Biochemist: The target is a bacterial HicA-family addiction module toxin: MPKIPQIKPRDVEKVLLKEGFVDRTTKSSHVVFVHKDGRRTVVPVHNKPVSTGTLRAILRQAKISVEDFLEEV

The starting binder is a nanobody, numbered sequentially along its chain: QVQLQESGGGLVQPGGSLRLSCAASGSIDDFDFLGWYRQDPGKGRELVALILGGRSTFYAGSVKGRFTISRDNAKNTVYLEMSSLKPEDTAVYYCNALLIDDDLEIEDFWGQGTQVTVSS

In silico complex, binder last:
Amino acid sequence: MPKIPQIKPRDVEKVLLKEGFVDRTTKSSHVVFVHKDGRRTVVPVHNKPVSTGTLRAILRQAKISVEDFLEEV
Amino acid sequence: QVQLQESGGGLVQPGGSLRLSCAASGSIDDFDFLGWYRQDPGKGRELVALILGGRSTFYAGSVKGRFTISRDNAKNTVYLEMSSLKPEDTAVYYCNALLIDDDLEIEDFWGQGTQVTVSS
């Protein structure tokens, strides 16, 4: 598994927007993202780095490989 | 752990209607996504319909105008009303639920599926 640098939720949101996801309903704790092709994921709202496990889960739901994510961040 | 159980599938003629139900074993109030996916043999699951926590809906282009997703939080149930069914709607239909919890962990739940066959 590639080593993942410190990634903040805003970094994940920017990549999702570049990939064509749009943000939808916002809760106080997280933002939901939907793509026109049916992919969906959620991203927490905070300024701390996301854990490696949370990042991998976000990307798995979005069907974005860690390698592709790291090229866009 | 929330468990999802689909029902309402079956054999129907082209142009017919079906209502799928997805009963959850617990509260669905706080899910970020509730939805229906379908799968042909040998293919990946494709989106049919989503209903978001704020009650917005999203439909695949191939079903828009024919299918309606809804939820009844009091019954912990998600529905898919299908009308004007076509042979290409034949698939196993899966209920799905997704949330991120207060510990920032993503939870993803799937039902076992219900077969819909539109006769040809």
């Amino acid at each position: 598994m590639p080593k993942i640098p410190q990634i903040k939720p805003r970094d994940v949101e920017k990549v999702l927007l570049k990939e064509g996801f749009v943000d939808r309903t916002t809760k106080s704790s997280h933002v939901v993202f939907v793509h026109k092709d049916g992919r969906r994921t959620v991203v927490p709202v905070h300024n701390k780095p996301v854990s490696t496990g949370t990042l991998r889960a976000i990307l798995r739901q979005a069907k974005i490989s860690v390698e592709d994510f790291l090229e866009e961040v | 752990q929330v468990q999802l159980q689909e029902s309402g599938g079956g054999l129907v003629q082209p142009g017919g209607s079906l209502r799928l139900s997805c009963a959850a074993s617990g509260s669905i109030d706080d899910f970020d996504f509730l939805g229906w996916y379908r799968q042909d043999p040998g293919k990946g699951r494709e989106l049919v319909a989503l209903i978001l926590g704020g009650r917005s809906t999203f439909y695949a282009g191939s079903v828009k105008g024919r299918f309606t997703i809804s939820r009844d939080n009091a019954k912990n149930t998600v529905y898919l009303e299908m009308s004007s069914l076509k042979p290409e709607d034949t698939a196993v239909y899966y209920c799905n639920a997704l949330l991120i919890d207060d510990d920032l962990e993503i939870e993803d739940f799937w039902g076992q599926g219900t077969q819909v066959t539109v006769s040809s």

Where do they meet?

Structural biologist: On the target's strands bearing Arg24, His30, Val32, Val34, Arg40 and Val42, the loop with Thr26 and Lys27, and the helix running from Thr54 to Gln61. All structures and binding effects here are computed estimates, untested by experiment.

Biochemist: How would you categorise G53I, in the binder's CDR2?

Structural biologist: Affinity-neutral, by prediction. Glycine has no lasting contact, while isoleucine reaches the target's Thr26 and Lys27, without evident benefit. The starting sequence remains our working design.

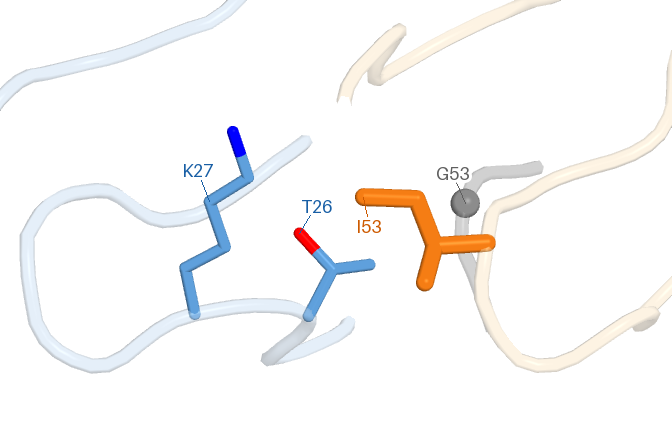
G53I beside target Thr26 and Lys27, with the old side chain gray, the new one orange and target residues blue. Throughout, dashed lines are the polar contacts of just the one model drawn; some don't hold up in repeat predictions, and the text doesn't count them.

Biochemist: Does the neighbouring G54A mutant bind more tightly?

Structural biologist: No, predicted binding is essentially unchanged, so Gly54 stays. Neither residue steadily touches the target, and losing contacts elsewhere, with target His30 and Val34, seems to matter little.

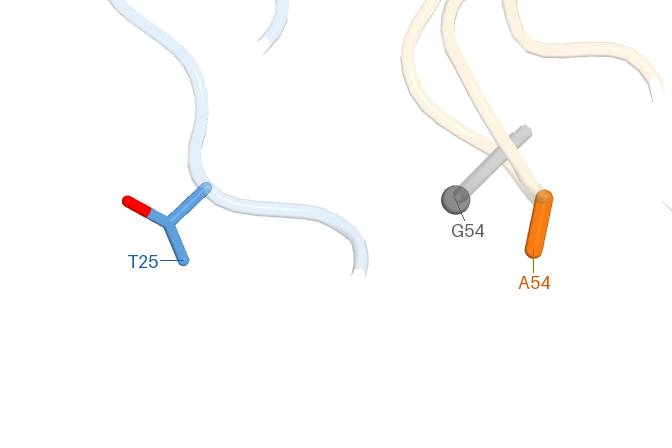
G54A near target Thr25.

Biochemist: Is F31S in CDR1, with D108N in CDR3, expected to increase affinity?

Structural biologist: No, a large decrease is expected, with no reliable pose. Binder Phe31 only grazes target Lys27, whereas Asp108 forms a salt bridge with target Arg40 and a hydrogen bond to Gln61. Losing that charge is a plausible cause, but the substitutions aren't separated.

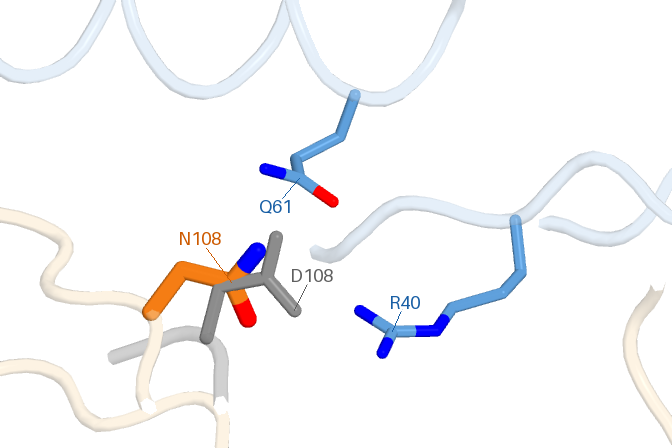
D108N with target Arg40 and Gln61.

Biochemist: Where does L98Y, in CDR3, fall?

Structural biologist: It is predicted to reduce affinity. Leucine lies against the target's Arg40 and Gln61. A larger ring may not fit there, though the mutant's pose is too uncertain to tell.

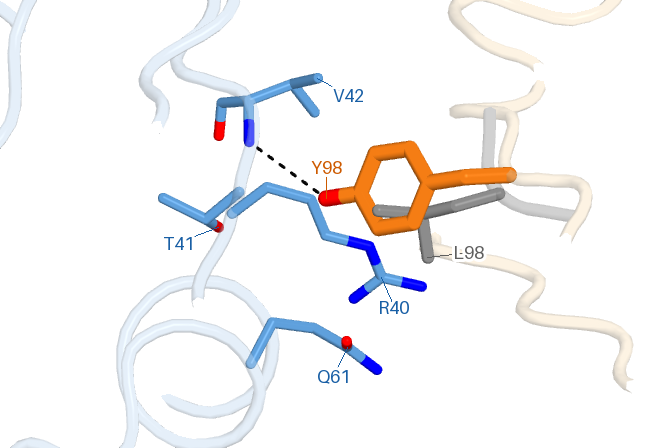
L98Y with target Arg40, Thr41, Val42 and Gln61.

Biochemist: Does L98G bind more tightly?

Structural biologist: Yes, far more tightly in the prediction, and it becomes the working design. Glycine gives up leucine's contacts, and binder Asp30 and Asp32 lose hydrogen bonds, but binder Leu50 now meets target Arg40, Phe58 meets His35, and Leu104 meets Val42. I infer that removing bulk lets the surfaces settle together differently.

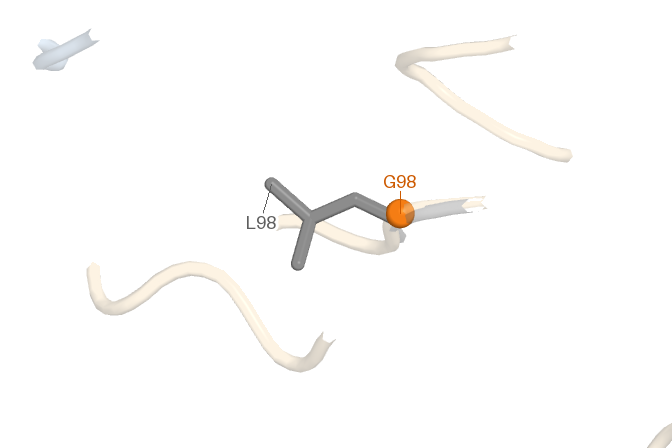
L98G, with the old binder laid onto the new pose and no target residue close enough to draw.

Biochemist: Should F33L in CDR1, with F58Y in CDR2, raise affinity?

Structural biologist: No, a decrease is expected. Leucine keeps phenylalanine's contact with target Arg40 but loses Val32. Tyrosine still covers target Val22 and Val34 and hydrogen-bonds to the Lys36 backbone, but leaves His35. Binder Asp32 also loses its salt bridge to target Lys27. Either substitution could be responsible.

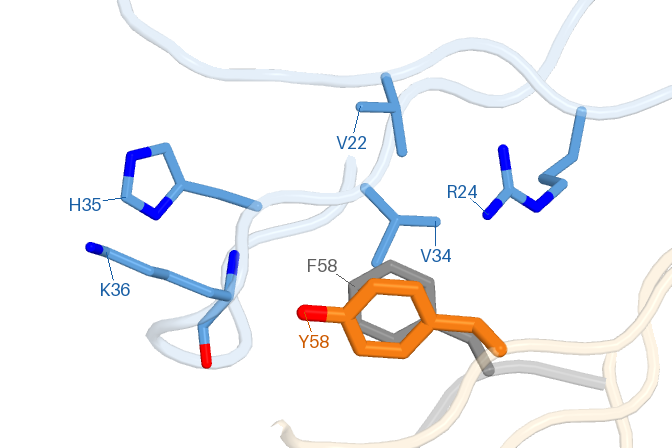
F58Y with target Val22, Arg24, Val34, His35 and Lys36.

Biochemist: How do you classify L52Y, in CDR2?

Structural biologist: Affinity-reducing, as modelled. Leucine rests against the target's Arg24 and Val34; tyrosine trades both for Val32, and binder Phe58 loses target Val22. The ring may be disturbing the fit along these strands.

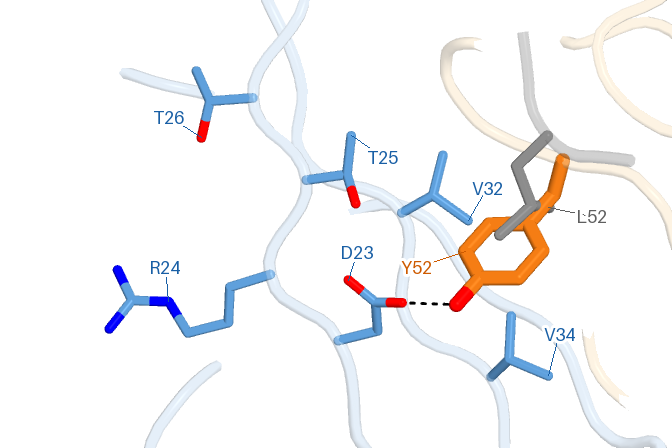
L52Y with target Arg24, Val32, Val34 and nearby residues.

Biochemist: Does F33L alone bind more tightly than the working design?

Structural biologist: No, predicted binding is weaker. Again leucine touches target Arg40 but not Val32, suggesting that the aromatic ring is needed to span both. The earlier pair's decline therefore needn't involve F58Y.

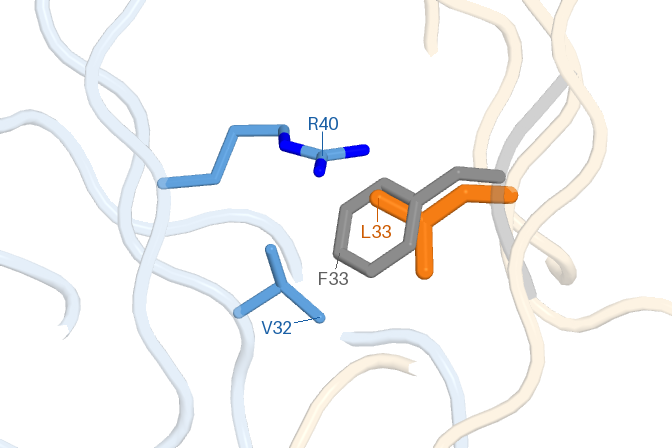
F33L with target Val32 and Arg40.

Biochemist: Is G53I expected to increase affinity now that Gly98 is present?

Structural biologist: Yes, an increase is expected, and it joins the working design. Glycine only brushes target Thr26, while isoleucine lies against Lys27, whose long side chain offers nonpolar surface. Binder Asp30 regains its backbone hydrogen bond to that lysine, Leu52 reaches target Thr26 and Ser56 reaches Arg24, though binder Tyr37 and Phe58 lose contacts. This substitution's value apparently depends on the pose that Gly98 allows.

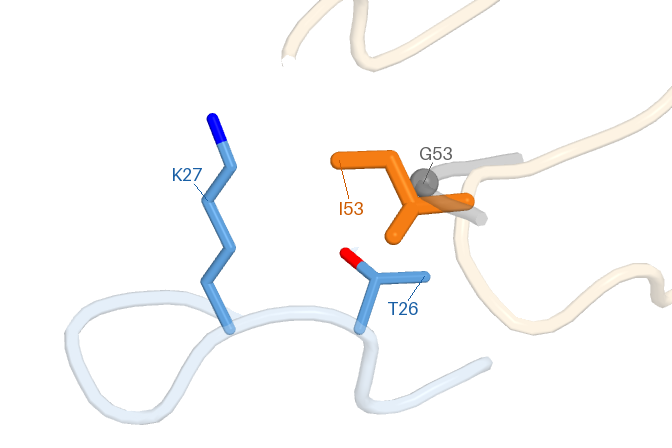
G53I with target Thr26 and Lys27.

Biochemist: Which category does D108F belong in?

Structural biologist: Strongly affinity-reducing, by prediction. Phenylalanine touches target Arg40 but cannot replace aspartate's salt bridge, and binder Tyr37 engaging that arginine doesn't compensate. Together with the mutant carrying D108N, this argues for a negative charge here.

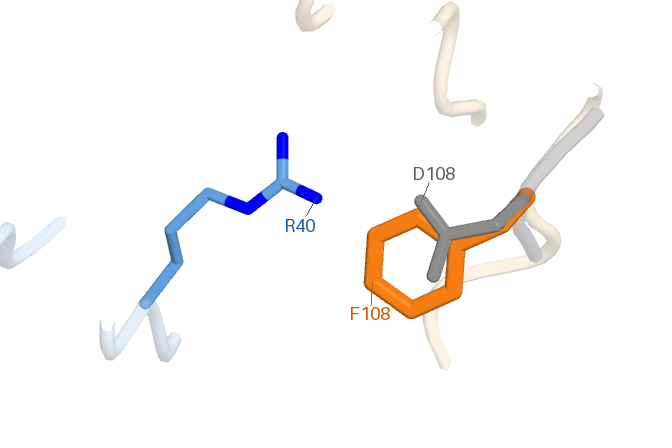
D108F with target Arg40.

Biochemist: Does F33I, with L104F in CDR3, tighten binding?

Structural biologist: No, modelled binding is weaker. Isoleucine loses target Val32 and scarcely reaches Arg40. Phe104 keeps leucine's contacts with target Val42, Pro44 and the Gln61 side of the site, and adds His30 and Thr54. The loss at 33 echoes F33L, but I can't apportion the effect.

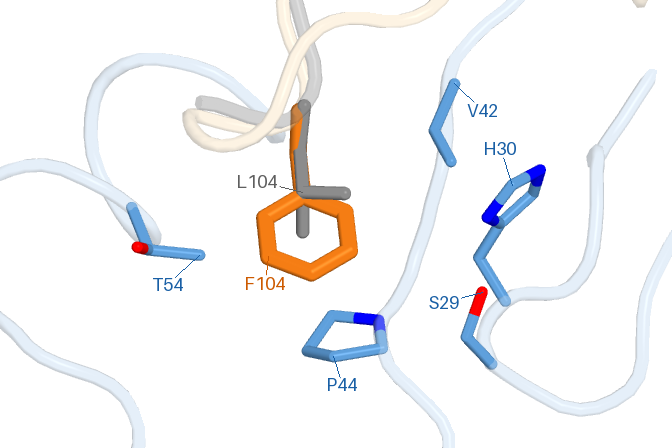
L104F with target Ser29, His30, Val42, Pro44 and Thr54.

Biochemist: Would you expect a gain from L104F with S56G, in CDR2?

Structural biologist: No, I'd expect a large decrease. Serine nestles against target Arg24 and hydrogen-bonds to it; glycine does neither. Phe104 again adds target His30, while binder Asp30 loses its bond to Lys27, as in the previous mutant. Both substitutions remain suspects.

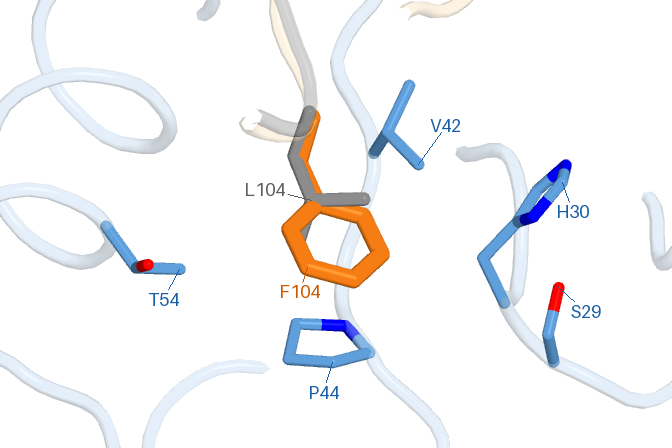
L104F with target Ser29, His30, Val42, Pro44 and Thr54.

Biochemist: How would you categorise E105Q with I106Y, both in CDR3?

Structural biologist: Strongly affinity-reducing in the prediction, with no trustworthy pose. Binder Glu105 forms a salt bridge with target Arg60, while Ile106 sits against Arg40 and Gln61 and hydrogen-bonds to the latter through its backbone. Lost charge or added bulk could be the cause.

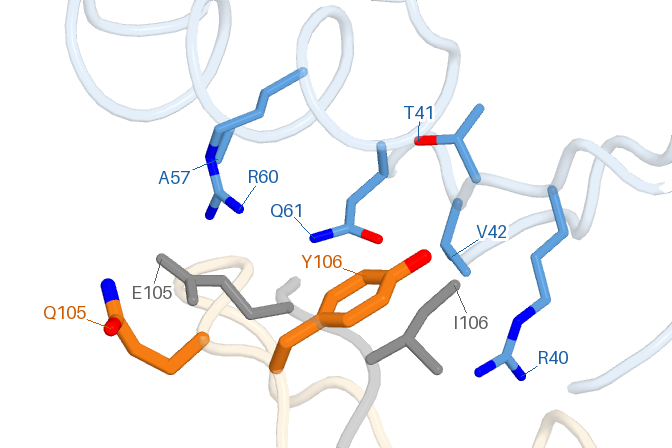
I106Y and E105Q with target Arg40, Val42, Ala57, Arg60 and Gln61.

Biochemist: Does I100V with L104S, also in CDR3, bind more tightly?

Structural biologist: Yes, tighter binding is predicted, and both enter the working design. Valine keeps isoleucine's contacts with target His30 and Val42. Serine gives up Val42 and Pro44 but retains the backbone hydrogen bond to Gln61. Binder Phe33 gains target Val42, Leu52 gains Val32, and Asn96 hydrogen-bonds to Arg40. A slimmer loop may let these residues approach, though neither substitution can be credited alone.

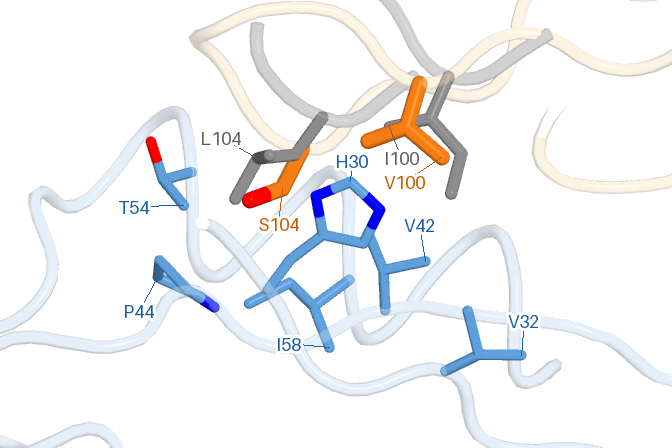
L104S and I100V with target His30, Val32, Val42, Pro44, Thr54 and Ile58.

Biochemist: Is L99E, in the same loop, expected to increase affinity?

Structural biologist: No real change is expected, so Leu99 stays. Leucine only skims target Lys27, and glutamate forms no lasting contact despite the opposite charge nearby.

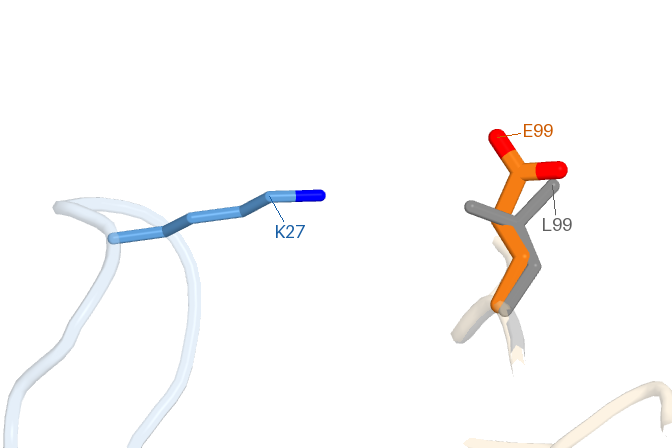
L99E near target Lys27.

Biochemist: How does E105Q classify on its own?

Structural biologist: Affinity-neutral, as computed, and Glu105 stays. Glutamine keeps the contact with target Ala57 but loses the Arg60 salt bridge, which thus seems dispensable. That points to I106Y in the earlier pair, although the background has since changed.

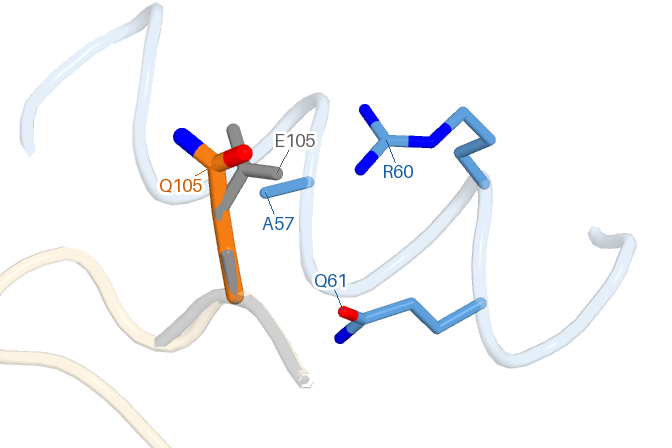
E105Q with target Ala57, Arg60 and Gln61.

Biochemist: Does D32E, in CDR1, with G98D bind more tightly?

Structural biologist: No, predicted binding is far weaker. Binder Asp32 pairs with target Lys27 and hydrogen-bonds to His30; the longer glutamate exchanges these for Thr26 and Val32. Where Gly98 hardly touches target Arg40, aspartate forms a salt bridge, but binder Leu50 loses that arginine. Misplaced charge at 32 and renewed bulk at 98 are both plausible causes.

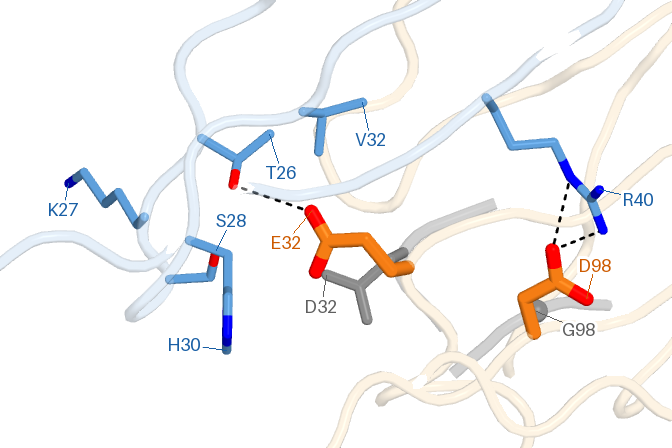
D32E and G98D with target Thr26, Lys27, His30, Val32 and Arg40.

Biochemist: Should D32E with I106F raise affinity?

Structural biologist: No, a large decrease is expected, and the pose is too uncertain to assign new contacts. At stake are Asp32's bonds to target Lys27 and His30, and Ile106's fit against Arg40 and Gln61. The result resembles the other mutants with Glu32 or an aromatic 106, without isolating either.

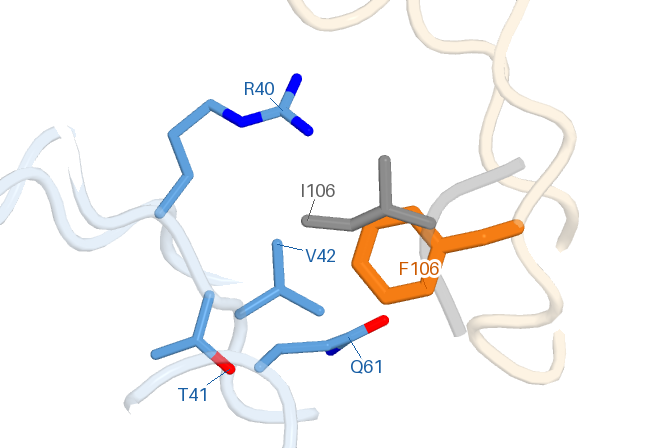
I106F, laid onto the earlier design's pose, with target Arg40, Thr41, Val42 and Gln61.

Biochemist: And which category for S56L?

Structural biologist: Strongly affinity-reducing, by prediction. Serine sits against target Arg24, whereas leucine loses it and only grazes Thr25. Since the mutant with Gly56 also loses Arg24, a small polar side chain seems best suited here.

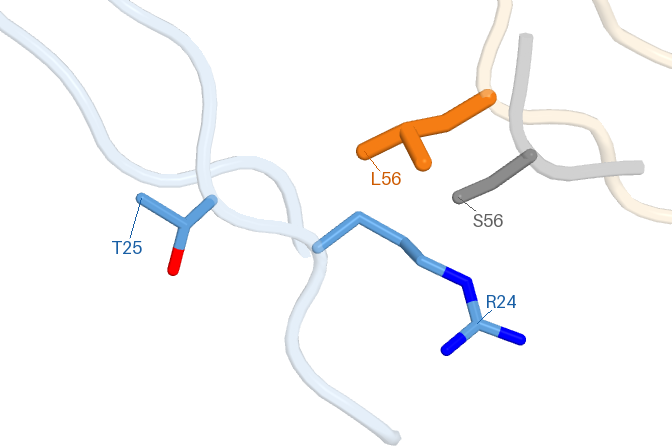
S56L with target Arg24 and Thr25.

Biochemist: Which design comes out best overall?

Structural biologist: The one carrying G53I, L98G, I100V and L104S, which has a confidently modelled interface and is predicted to bind far better than the start: QVQLQESGGGLVQPGGSLRLSCAASGSIDDFDFLGWYRQDPGKGRELVALILIGRSTFYAGSVKGRFTISRDNAKNTVYLEMSSLKPEDTAVYYCNAGLVDDDSEIEDFWGQGTQVTVSS

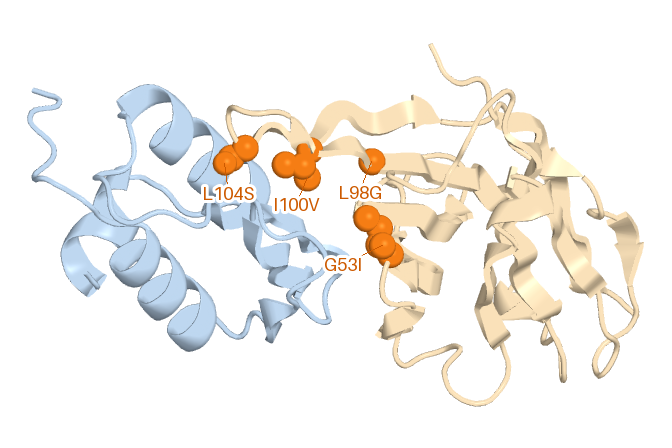
The final complex, with the target pale blue, the binder pale orange and side chains that differ from the start as orange spheres.

Biochemist: So what does this target want from a binder?

Structural biologist: The predictions favor an acidic residue at binder position 108 for target Arg40, and an aromatic Phe33 spanning target Val32, Arg40 and Val42. They favor Leu52, Ile53 and a small polar Ser56 along the target's Arg24 to Lys27 stretch, with Phe58 over Val22 and Val34. Asp32 facing target Lys27 and Ile106 against Arg40 and Gln61 also look worth keeping, though that evidence comes from paired substitutions.

In CDR3 they favor little bulk: glycine at 98, and valine at 100 together with serine at 104. Binder positions 54, 99 and 105 tolerate the substitutions tried. Avoid tyrosine at 52 or 98, leucine at 33 or 56, removing the charge at 108, and probably aromatic rings at 106. Extra contacts alone don't ensure tighter predicted binding; what seems to count is whether the rest of the interface can still fit.